Target, a DUF3303 domain-containing protein from an Omnitrophica bacterium: MWYWLLATAKAHATPETIAAKRHQWVAQGKDGELAKRCRTAQRYVVEGASPTKVLWLLDTDAPDAVQLITDHFGDLWDIEVVQVTPQSMAQAGPK

Starting binder, a nanobody (VHH): DVQLVESGGGLVQPGGSLRLSCAASGDTISGYFLGWYRQAPGKQRELVATITPTGFTDYADSVKGRFTISRDNAKNTVYLQMNSLRPEDTAVYYCNAVLELGGNDYDNYWGQGTLVTVSS

Modelled complex:
């Protein structure tokens, strides 16, 4: 199943607190734990957004994969979880 | 490569204090995100405190007001001052250093740990 996690930095988040959370994630080996649960896991920074926004794209059957992200980052980020289905750009018309 | 060596652990009575030190070698720590983690027997390693290159600190709720992380870049050392120690603070304490290399790439280094025992 595919998920977009749409995250907007909370008003109290600063570049320092955001960086700290990412470094704590790395220190605790959570990238590895996410990778075990996902066929695809990719983080994107939204260029020029104010307030700061990031996106995660996950392909996973493990419900705790999303929970890893929301539990760790939810104190600094408002996170909306949207399940999506990939579609080919070549598929057009009223099928 | 960075090597991290913890020291200052020991046996202390409840209510006592200890100061842990972590000496780094192989690189200067000034650009590093530094932290202390602890692991009690049979438990997962948990965050205790972290400090950024600019001096921003973050603490686990269980240690706020009792523990203080600090860094001395000139001595290439990070410290944990532990006051008002409790039996539940008994653990092996590990020093950690993380460096962002650019992109989504990081170096992540750990020390061997130092044992803190809080017991009457």
């Amino acid at each position: 199943m595919w998920y977009w996690l749409l995250a907007t930095a909370k008003a109290h988040a600063t570049p320092e607190t955001i960086a700290a959370k990412r470094h704590q994630w790395v220190a605790q080996g959570k990238d590895g734990e996410l990778a075990k649960r996902c066929r695809t896991a990719q983080r994107y920074v939204v260029e020029g957004a104010s307030p700061t926004k990031v996106l995660w794209l996950l392909d996973t059957d493990a419900p705790d994969a999303v929970q890893l992200i929301t539990d760790h980052f939810g104190d600094l980020w408002d996170i909306e979880v949207v399940q999506v289905t990939p579609q080919s750009m070549a598929q057009a018309g009223p099928k | 490569d960075v090597q991290l060596v913890e020291s200052g652990g020991g046996l202390v009575q409840p209510g006592g204090s200890l100061r842990l030190s972590c000496a780094a070698s192989g690189d200067t720590i000034s650009g590093y995100f530094l932290g202390w983690y602890r692991q009690a027997p049979g438990k997962q390693r948990e965050l205790v405190a972290t400090i950024t290159p600019t001096g921003f600190t973050d603490y686990a709720d269980s240690v706020k007001g009792r523990f203080t992380i600090s860094r001395d870049n000139a001595k290439n050392t990070v410290y944990l001052q532990m006051n008002s120690l409790r039996p539940e603070d008994t653990a092996v304490y590990y020093c950690n250093a993380v460096l962002e290399l650019g992109g989504n790439d990081y170096d992540n280094y750990w020390g061997q740990g130092t044992l803190v025992t809080v017991s009457s």

The site was a helical stretch of the target comprising E16, T17, A19, A20, R22, H23, Q24, V26, A27 and Q28. Residues are numbered sequentially along each chain, not by an antibody scheme. All structures and binding changes were computed, not measured. Each round made replacements in the best binder so far, called the reference.

## Round 1: N96Y

Binder N96, at the base of CDR3, grazed target A27. N96Y was predicted to diminish binding greatly. The variant had no reliable bound pose, possibly because an aromatic ring did not fit there.

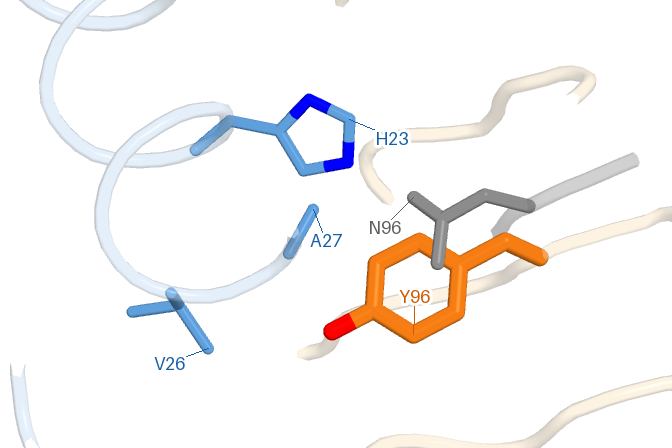
N96Y near target H23, V26 and A27, with the old side chain gray, the new one orange and target residues blue. Dashes in these pictures mark polar contacts in a single prediction; the description keeps to bonds found in a majority of the models.

## Round 2: T50Y

In CDR2, T50 packed against and hydrogen-bonded to target Q24. The binder with T50Y was predicted to outbind the reference and took its place.

Y50 lay against target A20. Binder E100 gained a salt bridge to target R22, N108 packed on target V26, and W110 hydrogen-bonded to the target backbone at A27. These additions may have outweighed lost hydrogen bonds, including those from binder D58 to Q24 and N104 to R22.

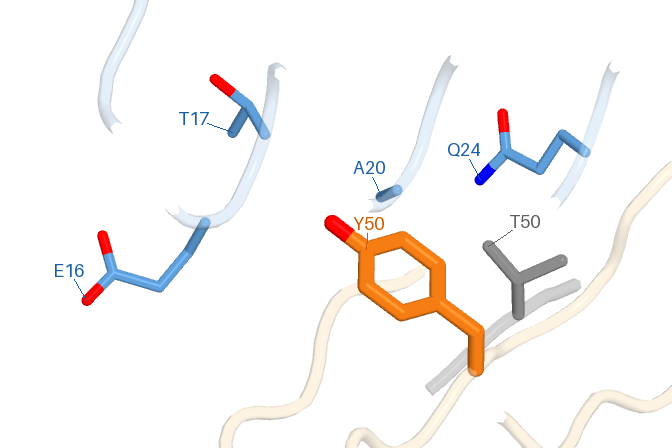
T50Y with target E16, T17, A20 and Q24.

## Round 3: N96F/N104G

N96 lightly touched target A27, while N104 in CDR3 had no stable contact. The N96F/N104G variant was modelled as a much weaker binder than the reference. It could not be placed with confidence. Crowding at 96 would fit round 1, although glycine may also have loosened the loop.

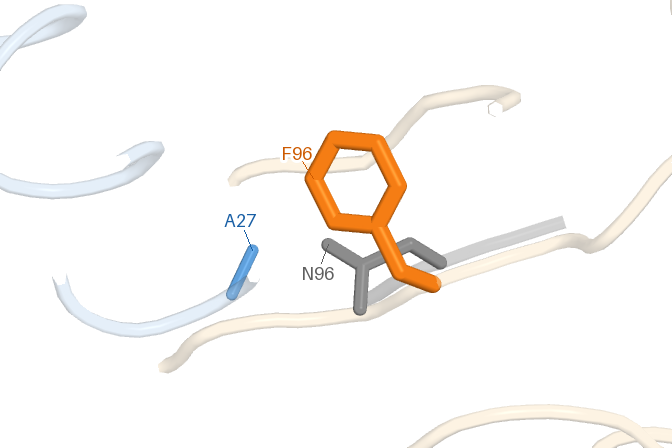
N96F beside target A27.

## Round 4: T54S/L99R

Neither T54 in CDR2 nor L99 in CDR3 consistently touched the target. The T54S/L99R mutant was expected to bind more avidly than the reference and was carried forward.

S54 brushed target E16 and R99 brushed target H23, while binder E100 lost its salt bridge. These marginal contacts did not explain the gain, and neither replacement could be credited alone.

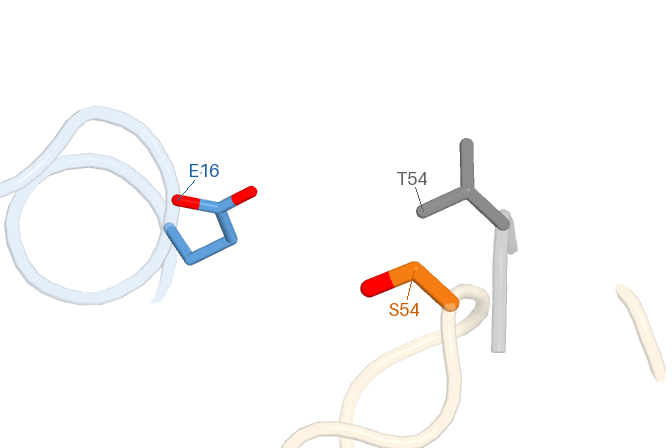
T54S beside target E16.

## Round 5: Y50T/F56L/D105E

In this reference, Y50 packed on target A20 and Q24, F56 in CDR2 covered target E16 and T17, and D105 in CDR3 had no steady partner. Predicted binding was enhanced by Y50T/F56L/D105E, which became the reference.

The restored T50 and binder D58 again hydrogen-bonded to Q24, and binder Y37 regained packing on target A27, though W110 lost its hydrogen bond. L56 packed only on E16, and E105 made no lasting contact. Pairing the Q24 amide with two polar side chains may have helped, but tyrosine had been favored in round 2, so the preference at 50 may depend on its neighbors.

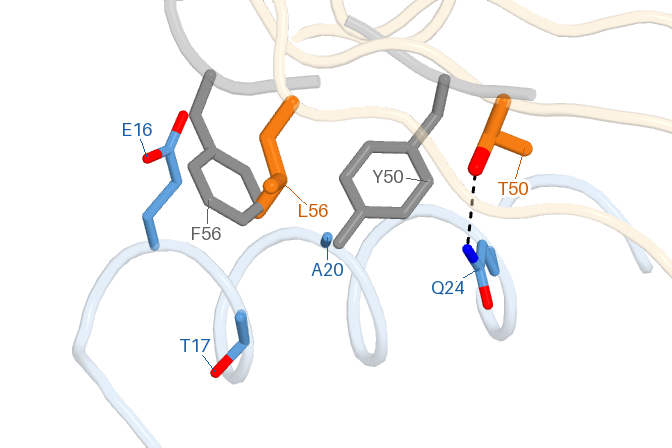
Y50T and F56L with target E16, T17, A20 and Q24.

## Round 6: T28I/G31L/L56F

T28 and G31 in CDR1 lacked stable target contacts, and L56 rested on target E16. The binder with T28I/G31L/L56F was predicted to underperform the reference.

F56 reached both E16 and target T17, while I28 and L31 remained unengaged. The contacts did not account for the decline, which could have come from the returning ring or from a reshaped CDR1.

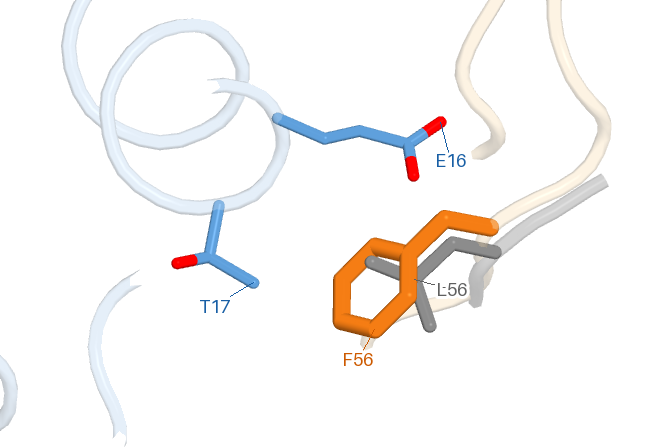
L56F with target E16 and T17.

## Round 7: S54K/D58Y

In CDR2, S54 now hydrogen-bonded to target E16, and D58 to target Q24. The S54K/D58Y variant was computed to be a far weaker binder than the reference.

K54 packed on E16 without forming a salt bridge, and Y58 only skimmed target K21 and Q24. Binder N108 lost its bond to the target backbone at A27 but packed on V26, and Y106 gained a bond to target R22. Trading two short hydrogen-bonding groups for bulky ones was a plausible cause.

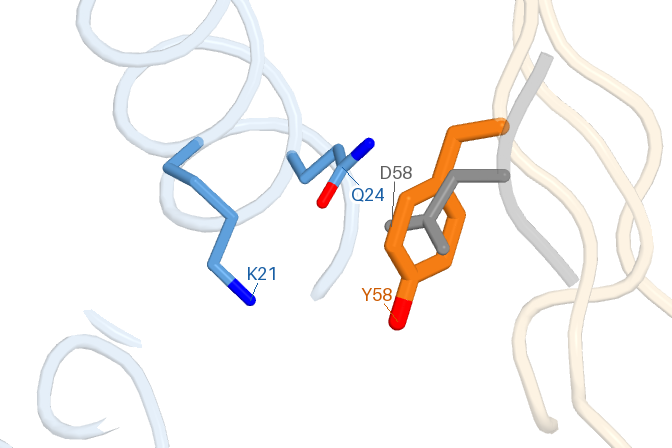
D58Y with target K21 and Q24.

## Round 8: F33V/L56V/R99W

F33 in CDR1 lay across target A19, A20 and H23, L56 packed on target E16, and R99 grazed H23. The F33V/L56V/R99W mutant was expected to bind much less avidly than the reference.

No dependable pose emerged. Valine probably could not cover the flat surface left by the two alanines, though the other replacements may have contributed.

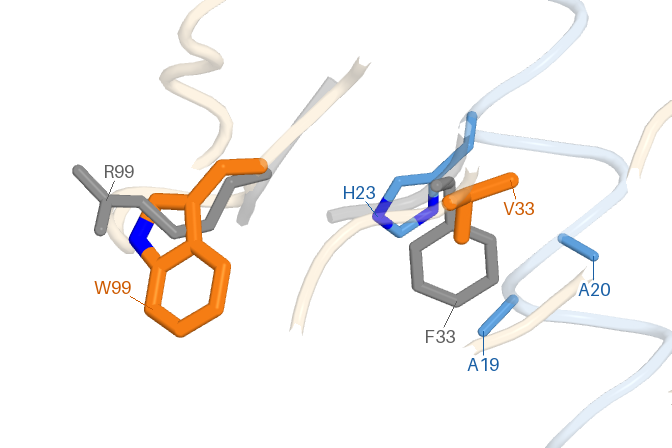
F33V and R99W with target A19, A20 and H23.

## Round 9: F33H/S54W/V98W

F33 covered target A19, A20 and H23, S54 bonded to target E16, and V98 in CDR3 nestled against target H23, V26 and A27. Predicted binding was sharply diminished by F33H/S54W/V98W.

The complex could not be modelled confidently. Histidine made position 33 more polar, and two tryptophans replaced small contacting residues, so several causes were possible.

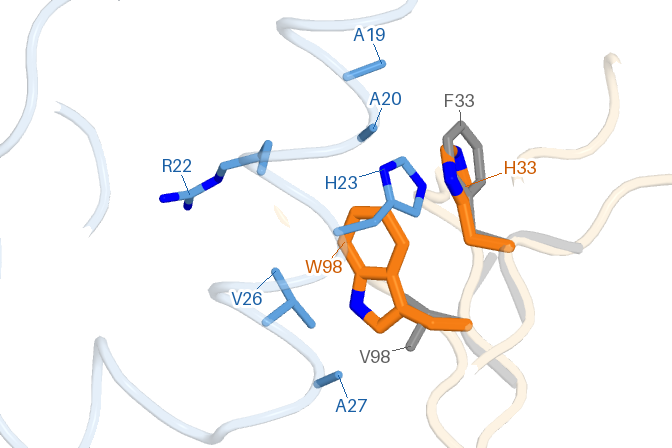
V98W and F33H, laid onto the earlier design's pose, with target A19, A20, R22, H23, V26 and A27.

## Round 10: T52I/N104L/N108D

T52 in CDR2 packed on and hydrogen-bonded to target E16. In CDR3, N104 brushed target R22, and N108 bonded to the target backbone at V26 and A27. The binder with T52I/N104L/N108D was predicted to fall short of the reference.

I52 kept only the packing, L104 still brushed R22, and D108 disengaged. Binder L56, D58 and V98 lost contacts, while F33, L47 and P53 gained some. Isoleucine and aspartate side chains ordinarily cannot donate hydrogen bonds, which probably mattered opposite a carboxylate and backbone carbonyls.

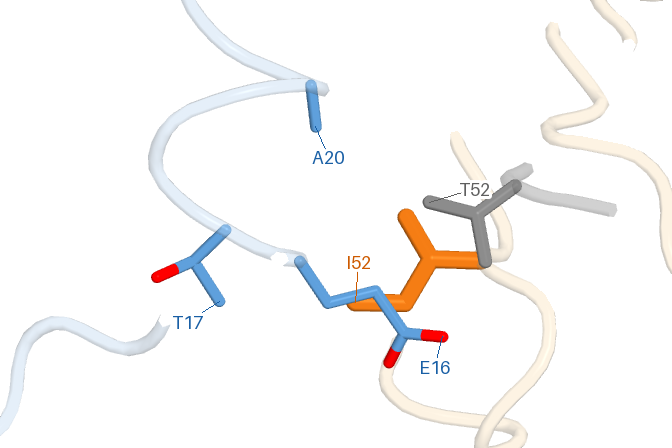
T52I with target E16, T17 and A20.

## Round 11: V98F/Y106L

In CDR3, V98 packed on target H23, V26 and A27, and Y106 on H23 and V26. The V98F/Y106L variant was modelled as a much weaker binder than the reference.

F98 retained only H23, L106 lost steady contact, and binder N108 lost both backbone hydrogen bonds. Binder Q44 now met target E33, outside the site, suggesting a shifted pose. Enlarging one side chain and shrinking the other may have spoiled the fit around V26.

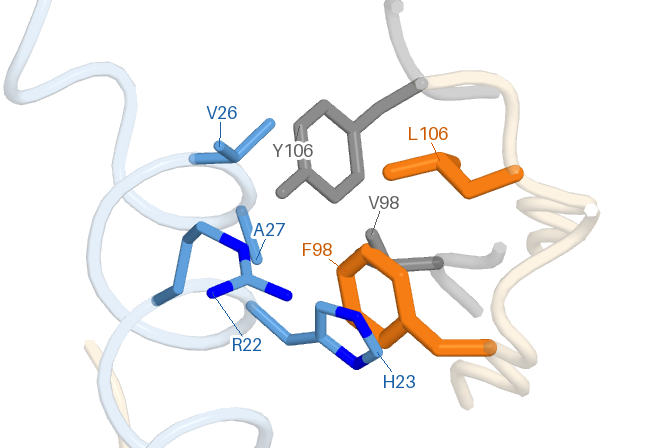
V98F and Y106L with target R22, H23, V26 and A27.

## Round 12: S54T

The hydroxyl of S54 hydrogen-bonded to target E16. The S54T mutant was expected to bind about as well as the reference, which was retained. T54 made the same bond, suggesting that either small hydroxyl side chain served.

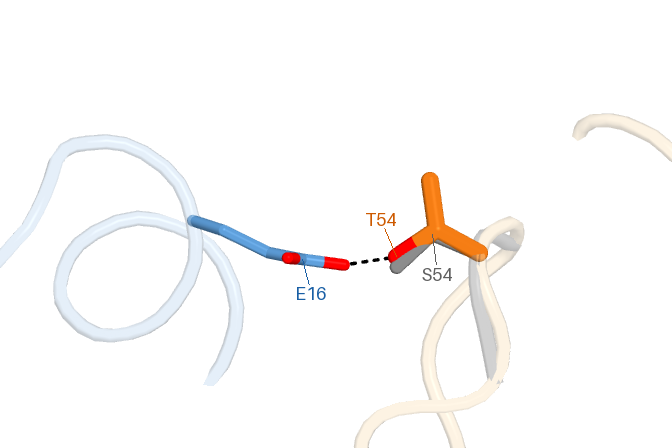
S54T beside target E16.

## Round 13: F33M/Y106Q

F33 packed on target A19, A20 and H23, and Y106 on H23 and target V26. Predicted binding was greatly reduced by F33M/Y106Q. No trustworthy pose remained, perhaps because flexible chains could not substitute for the two rigid rings against H23.

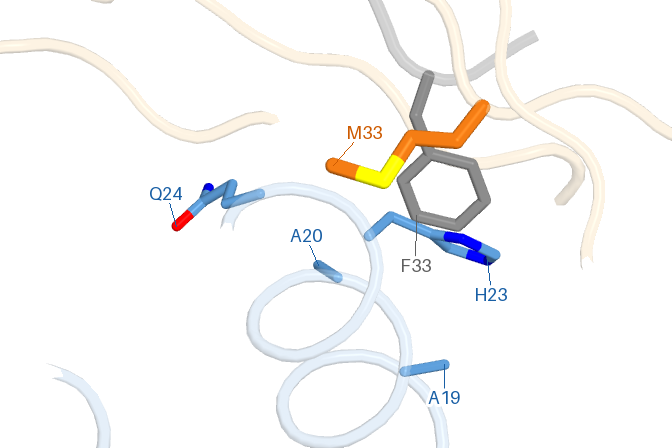
F33M with target A19, A20, H23 and Q24.

## Round 14: F33D/N96S/N108R

F33 lay on target A19, A20 and H23, N96 grazed target A27, and N108 bonded to the target backbone at V26 and A27. The binder with F33D/N96S/N108R was predicted to trail the reference by a wide margin.

Its placement was uncertain. A charge facing the alanines and a long arginine in place of N108 were both plausible liabilities, so little could be inferred about S96.

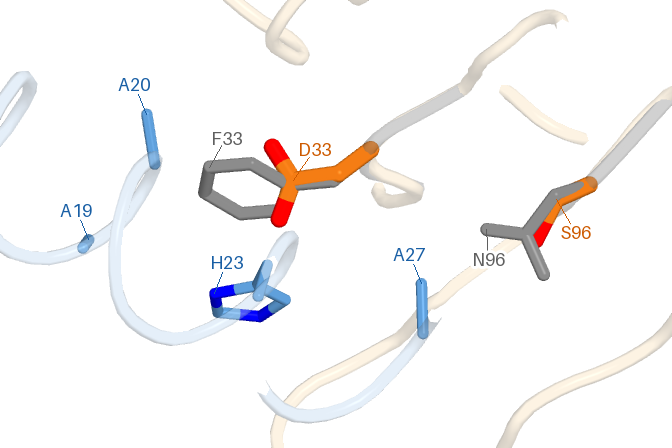
F33D and N96S, laid onto the earlier design's pose, with target A19, A20, H23 and A27.

## Round 15: S54T/N104D

S54 hydrogen-bonded to target E16, and N104 made only glancing contact with target R22. The S54T/N104D variant was essentially no different from the reference in computed binding and was not adopted.

T54 kept the bond and added packing on E16, while D104 formed salt bridges with target R22 and R43. Exposed ion pairs often barely repay the cost of displacing water, which may have applied here.

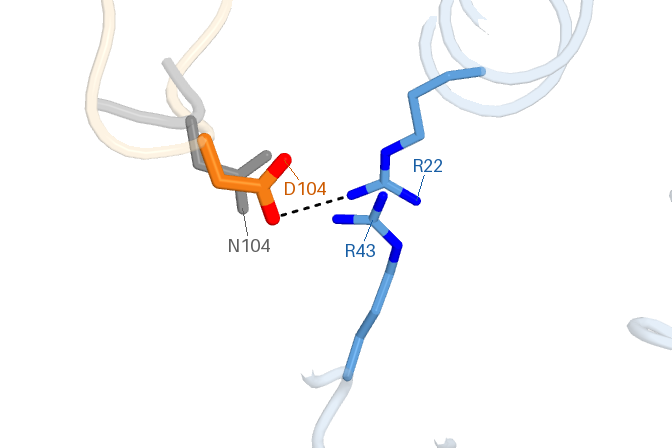
N104D with target R22 and R43.

## Round 16: F33Y/Y106F

F33 covered target A19, A20 and H23, and Y106 covered H23 and target V26. The F33Y/Y106F mutant was expected to bind much as the reference did, and the reference stayed.

Both rings kept their partners, although binder T52 lost its packing on target E16. The aromatic faces therefore seemed to matter more than the presence of a hydroxyl.

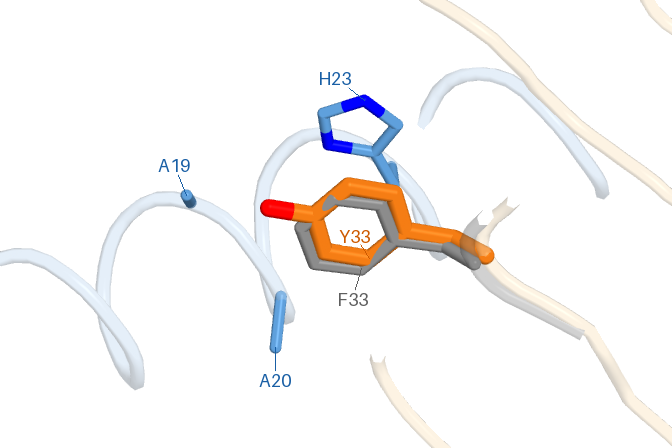
F33Y with target A19, A20 and H23.

## Round 17: T52Q/S54P/N104L

T52 and S54 both hydrogen-bonded to target E16, and N104 brushed target R22. Predicted binding was strongly diminished by T52Q/S54P/N104L.

Q52 bonded to the backbone of E16, while P54 and L104 made no stable contact. Binder T50 lost target Q24 and F33 shifted from target A19 to Q24, although E100 regained its salt bridge to R22. Losing both hydroxyls and adding proline may have displaced CDR2.

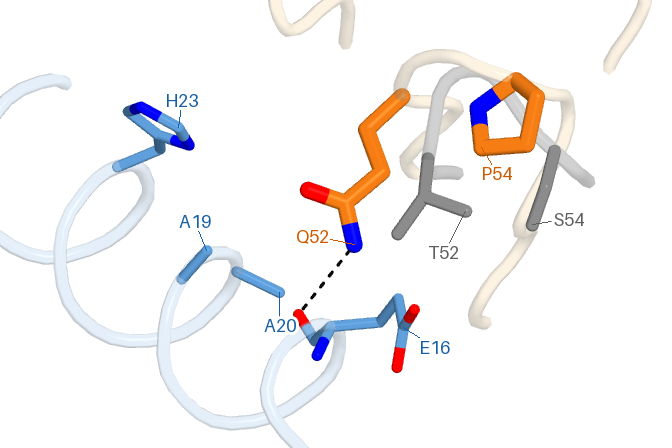
T52Q and S54P with target E16, A19, A20 and H23.

## Final design and preferences of the site

The best design was the round 5 reference, which differed from the start by T54S/F56L/L99R/D105E. It had a confidently modelled interface and was predicted to bind far better than the starting nanobody.

Final sequence: DVQLVESGGGLVQPGGSLRLSCAASGDTISGYFLGWYRQAPGKQRELVATITPSGLTDYADSVKGRFTISRDNAKNTVYLQMNSLRPEDTAVYYCNAVRELGGNEYDNYWGQGTLVTVSS

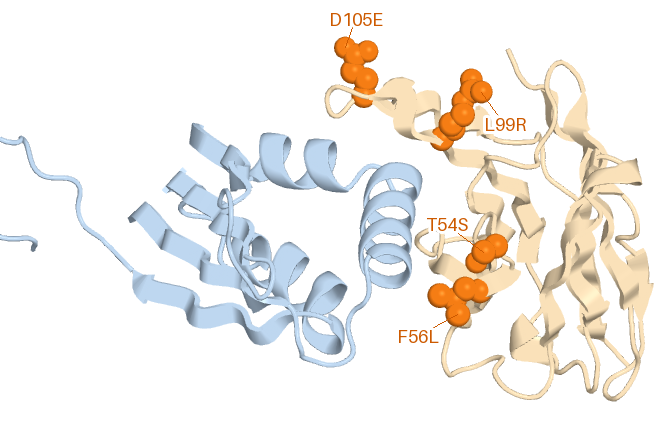
The final complex, with the target pale blue, the binder pale orange and side chains that differ from the start as orange spheres.

The predictions favored a nonpolar center of aromatic rings and a compact aliphatic residue. Binder positions 33 and 106 accepted phenylalanine or tyrosine over target A19, A20, H23 and V26, with V98 against H23, V26 and A27. Framework Y37, L47 and W110 added packing on target Q24, A27 and Q28.

Around this center, the preferred binder had short polar side chains: T52 and serine or threonine at 54 for target E16, T50 and D58 for target Q24, and N108 for the target backbone at V26 and A27. L56 also packed on E16, and tyrosine at 50 was favored in an earlier background.

The predictions argued against aromatic residues at binder 96 or 98, loss of the phenyl rings at 33 or 106, and removal of the hydrogen-bonding groups at 52, 54, 58 or 108. Only N96Y among these was tested alone. Added salt bridges from binder position 104 to target R22 and R43 brought no predicted advantage.